Q: The target is the copper chaperone CopZ from Luteimonas: MEFHVRLGENRIDLGAVEDALQSLDPAALADLDLATRTLRVSTSLDEARIAACLARTGFAVDAGAIERQPSTCCGGCGG

The starting binder is a nanobody, numbered sequentially along its chain: QVQLVESGGGLVQAGGSLRLSCAASGRTDDIFIVGWFRQAPGKEREIVGAILWRSGSTYYADSVRGRVTISRDYAQNTVYLQMNSLKPEDTAVYYCAAMTSKDVRFPLREEDFDYWGQGTQVTVSS

All structures and binding effects here are computed predictions, not experimental findings.

In the first trial, is mutating the binder from I to R at position 33 and F to L at position 106 deleterious to binding?

A: Yes, it is predicted to be severely deleterious. Binder F106, in CDR3, rests against target L7, N10, L34 and R37 and shares a backbone hydrogen bond with N10, while I33, in CDR1, only grazes target L34. The variant has no reliable placement, so its contacts are unknown.

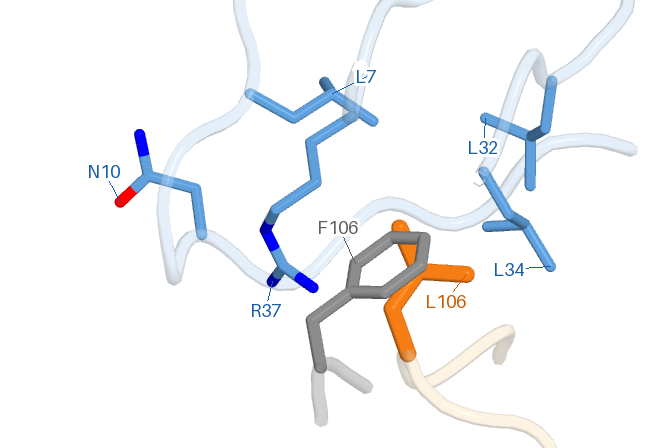
F to L at position 106 near target L7, L34 and R37, with the old side chain gray, the new one orange and target residues blue. Only one of the repeated predictions is pictured each time, with dashes for its possible hydrogen bonds; the description keeps to bonds found in a majority of the models.

Q: Suppose F to L at position 32, S to K at 57 and F to M at 106 are introduced instead. What happens to binding?

A: It probably weakens greatly, and no dependable pose emerges. Binder F32, in CDR1, lies against target L14 and L32, whereas S57, in CDR2, makes only glancing contact. Removing two aromatic rings may leave hydrophobic surfaces poorly covered.

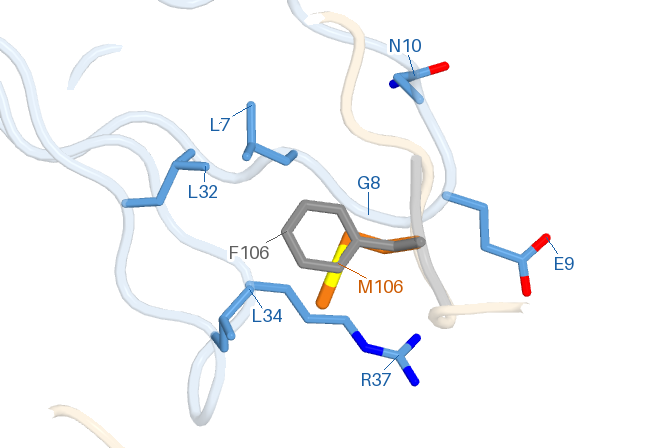
F to M at position 106, with target L7, N10, L34 and R37.

Q: In the model, do V to Q at position 104 and F to L at 106 tighten or loosen the complex?

A: They loosen the modelled complex sharply, leaving its geometry uncertain. Binder V104 pairs its backbone with target I12 and touches target L32. Polar glutamine may suit that greasy spot badly, but its effect is entangled with the loss of F106.

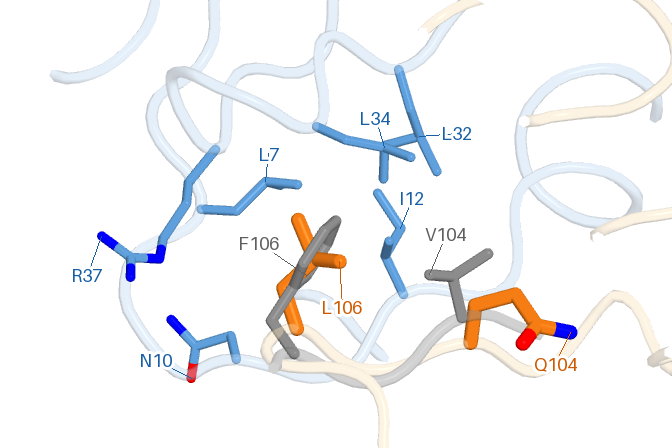
V to Q at position 104 and F to L at 106, with target I12, L32 and L34.

Q: Do L to Y at position 52 and F to N at 106 improve binding?

A: No, predicted binding is far worse, with no trustworthy pose. Binder L52, in CDR2, sits against target L32 and L34. Tyrosine may crowd those leucines, while asparagine offers little of the nonpolar surface of F106.

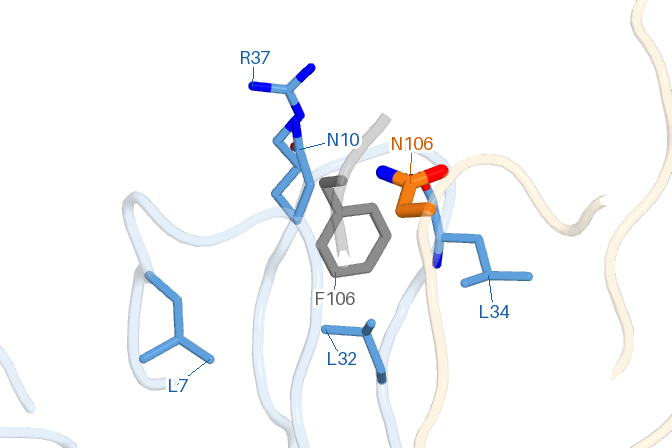
F to N at position 106, with target L7, N10, L34 and R37.

Q: If the parent sequence acquires S to A at position 57 and V to I at 104, which direction does binding move?

A: Downward, most likely. Binder A57 brushes the target, much as serine does. I104 keeps the backbone bond to target I12 but loses the packing against target L32, suggesting that shape matters here as well as hydrophobicity.

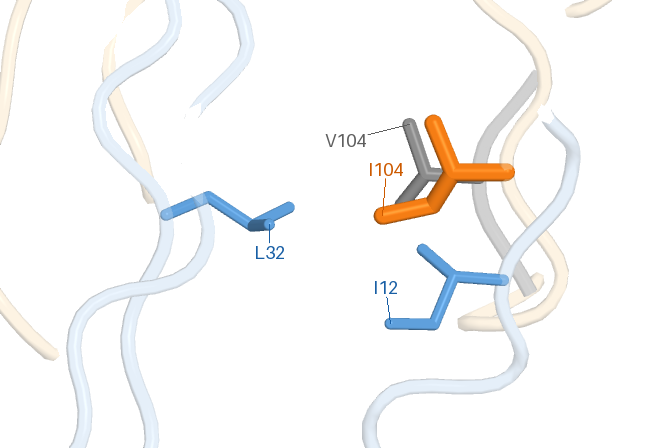
V to I at position 104, with target I12 and L32.

Q: Are F to V at position 32 and I to Q at 33 deleterious?

A: Yes, strongly so in the prediction, which cannot settle on a pose. Valine may be too short to reach target L14 and L32 as binder F32 does, though the neighboring glutamine could also contribute.

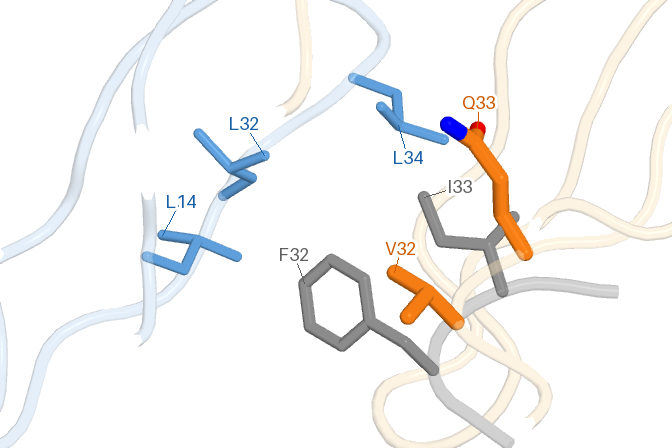
F to V at position 32 and I to Q at 33, with target L14, L32 and L34.

Q: Suppose the binder takes F to E at position 32, V to M at 104 and R to K at 105. What happens?

A: Binding probably weakens a great deal, and the new contacts are unresolved. Glutamate would put a charge where binder F32 meets target leucines, a plausible penalty. Methionine lengthens the side chain facing target L32, and lysine retains the positive charge that binder R105 holds near target R11.

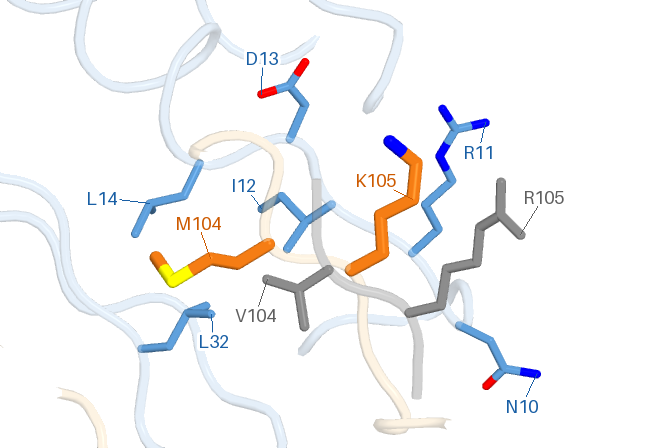
V to M at position 104 and R to K at 105, overlaid on the parent's pose beside target R11, I12 and L32.

Q: Do S to D at position 57, D to F at 103 and F to L at 106 tighten or loosen the modelled complex?

A: They loosen it in the model. Binder D57 gains a hydrogen bond to the backbone of target L34 but approaches the like-charged target D33. F103 lies along target R11, I12 and D13, giving up aspartate's salt bridge to R11. L106 keeps target L34 and R37 but loses L7 and N10, suggesting that leucine underfills the site. The starting design remains the parent sequence.

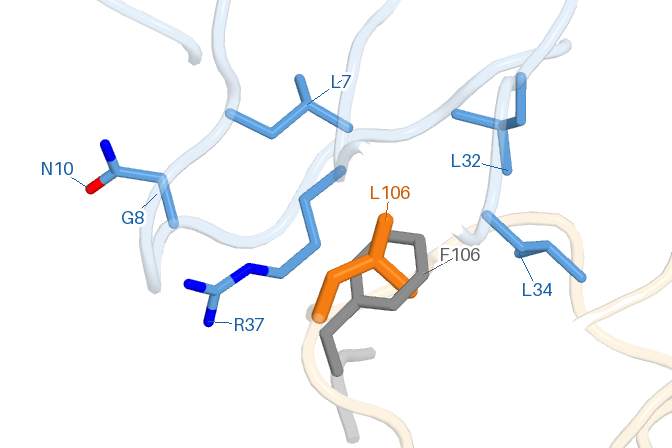
F to L at position 106, with target L7, N10, L34 and R37.

Q: Do S to N at position 55, Y to F at 59 and D to R at 103 improve binding?

A: Yes, predicted binding improves, and this becomes the parent sequence. In CDR2, N55 keeps serine's hydrogen bond to target D31, packs against that residue and adds a bond to the backbone of target L32. F59 covers target L34 as tyrosine does. R103 forfeits the salt bridge to target R11 but removes a negative charge beside target D13.

Elsewhere, binder R54 gains salt bridges to target E18 and D31 and a bond to the A30 backbone, while F106 loses its bond to target N10. No single mutation can take the credit.

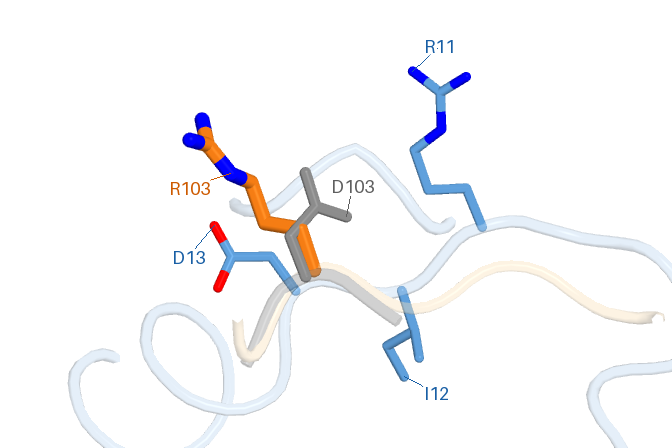
D to R at position 103, with target R11, I12 and D13.

Q: If this parent sequence acquires N to L at position 55 and S to V at 57, which way does binding move?

A: Steeply downward, most likely, with no convincing pose. In the parent, S57 bonds to the backbone of target L34, alongside the bonds from N55 to target D31 and L32. Neither new side chain can form hydrogen bonds, which may explain the drop.

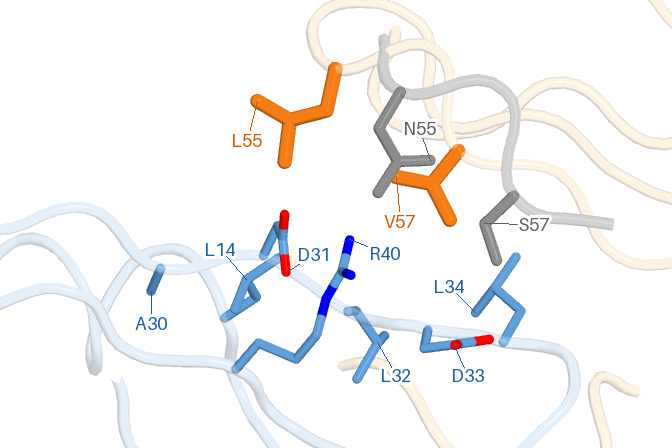
N to L at position 55 and S to V at 57, with target D31, L32 and L34.

Q: Are D to S at position 29 and R to Q at 105 deleterious?

A: No, they are predicted to be advantageous, and both carry forward. Binder position 29, in CDR1, has no lasting target contact before or after. Q105 still lies against target R11 but replaces a like-charge pairing with a hydrogen bond. That is the more visible explanation, though this trial does not isolate it.

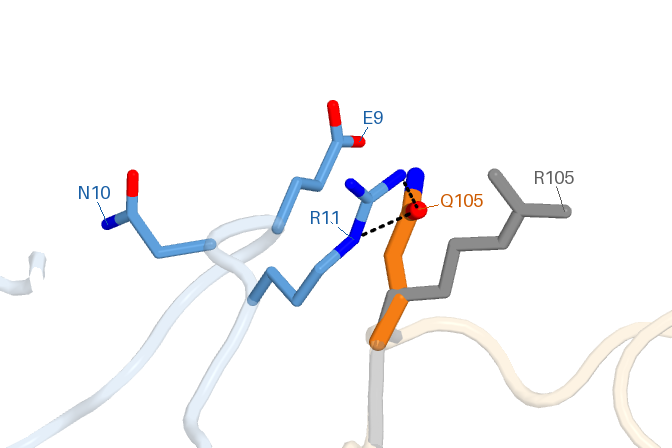
R to Q at position 105, with target E9, N10 and R11.

Q: Suppose K to P at position 102 and F to K at 106 are introduced. What happens to binding?

A: It probably becomes much weaker, and the binder cannot be placed reliably. Binder K102 shares a backbone hydrogen bond with target L14, which proline, rigid and lacking an amide hydrogen, could disrupt. K106 would bring positive charge beside target L7 and R37.

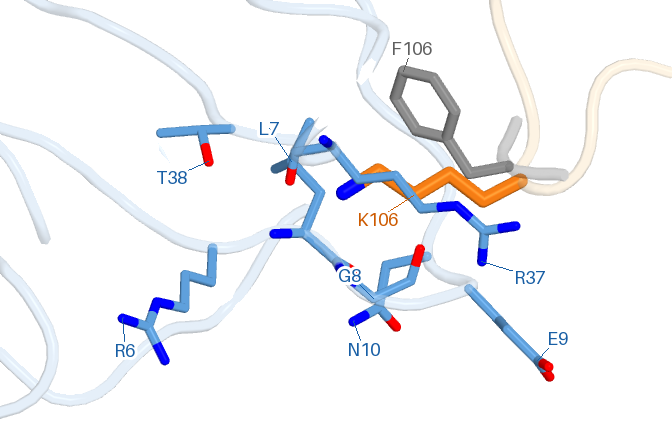
F to K at position 106, overlaid on the parent's pose beside target L7, N10 and R37.

Q: Does F to L at both positions 32 and 59 tighten or loosen the complex?

A: It loosens the modelled complex greatly. Binder L32 only skims target L14 and no longer packs against target L32, while binder L59 still meets target L34. Binder N55 also loses its packing on target D31. The contacts point toward position 32, without proving it responsible.

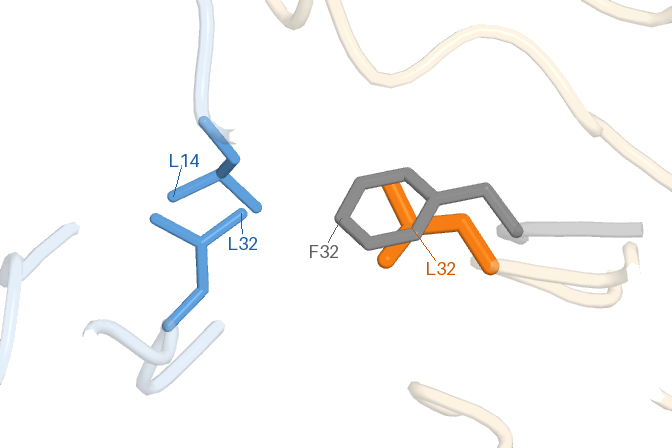
F to L at position 32, with target L14 and L32.

Q: Do N to S at position 55 and F to Y at 106 improve binding?

A: No, computed binding is far worse, and the pose is uncertain. Returning to serine probably gives up asparagine's extra contacts, and tyrosine's hydroxyl may not fit among target L7, L34 and R37.

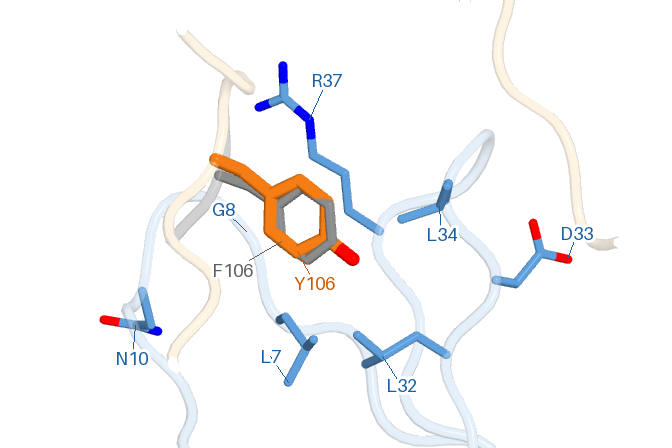
F to Y at position 106, with target L7, L34 and R37.

Q: If the parent sequence acquires I to W at position 51 and W to R at 53, where does binding move?

A: Upward, most likely, and both CDR2 mutations are kept. Their own contacts do not explain why: before and after, position 51 grazes target L34 and position 53 has no persistent contact. The effect may be indirect, since binder Q105 gains a bond to the backbone of target E9 and F106 regains its bond to target N10, although R54 loses its salt bridge to target D31.

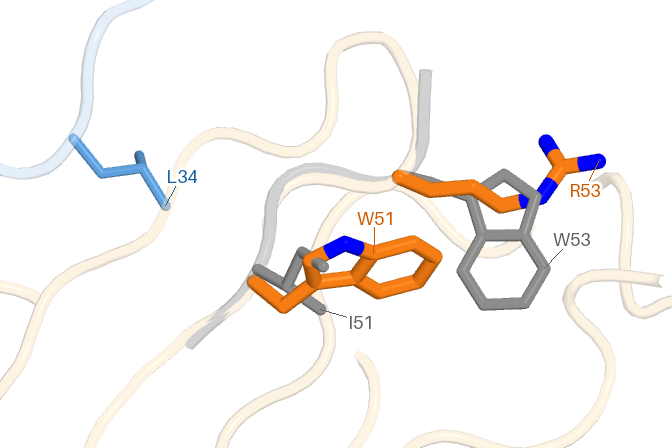
I to W at position 51 and W to R at 53, with target L34.

Q: Are S to G at position 57, F to L at 59 and R to L at 103 deleterious?

A: Yes, they are predicted to be deleterious, so the parent sequence stands. Binder G57 loses the bond to target L34, though L59 still touches that residue. L103 rests on target R11 and D13 but lacks the salt bridge that the parent's R103 makes with D13. The binder's CDR3 also loses hydrogen bonds to target E9 and N10, and packing on E9.

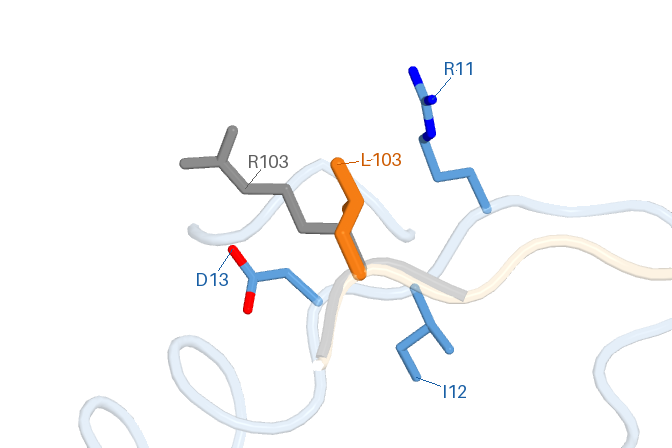
R to L at position 103, with target R11, I12 and D13.

Q: Which design is best overall?

A: The one combining the mutations of trials 9, 11 and 15, which has a confidently modelled interface and far better predicted binding than the start: QVQLVESGGGLVQAGGSLRLSCAASGRTSDIFIVGWFRQAPGKEREIVGAWLRRNGSTFYADSVRGRVTISRDYAQNTVYLQMNSLKPEDTAVYYCAAMTSKRVQFPLREEDFDYWGQGTQVTVSS

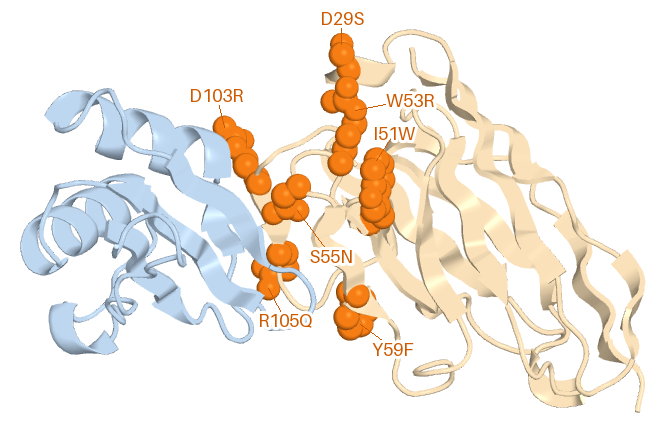
The whole final complex, with the target pale blue, the binder pale orange and side chains that differ from the start as orange spheres.

Q: What does this target want from a binder?

A: The predictions favor a well-fitted hydrophobic core: binder F106 against target L7, L34 and R37, F32 against target L14 and L32, and L52, F59 and V104 over target L32 and L34. The binder's backbone at 102, 104 and 106 pairs with target L14, I12 and N10.

Around that core, they favor complementary polar side chains: binder N55 and S57 bonding along target D31, L32 and L34, arginines at 54 and 103 facing target E18 and D13, and neutral Q105 beside target R11.

They disfavor replacing binder F32 or F106, enlarging V104, removing hydrogen-bonding groups at 55 and 57, and placing proline at 102. Because every trial combines mutations, each of these preferences remains an inference.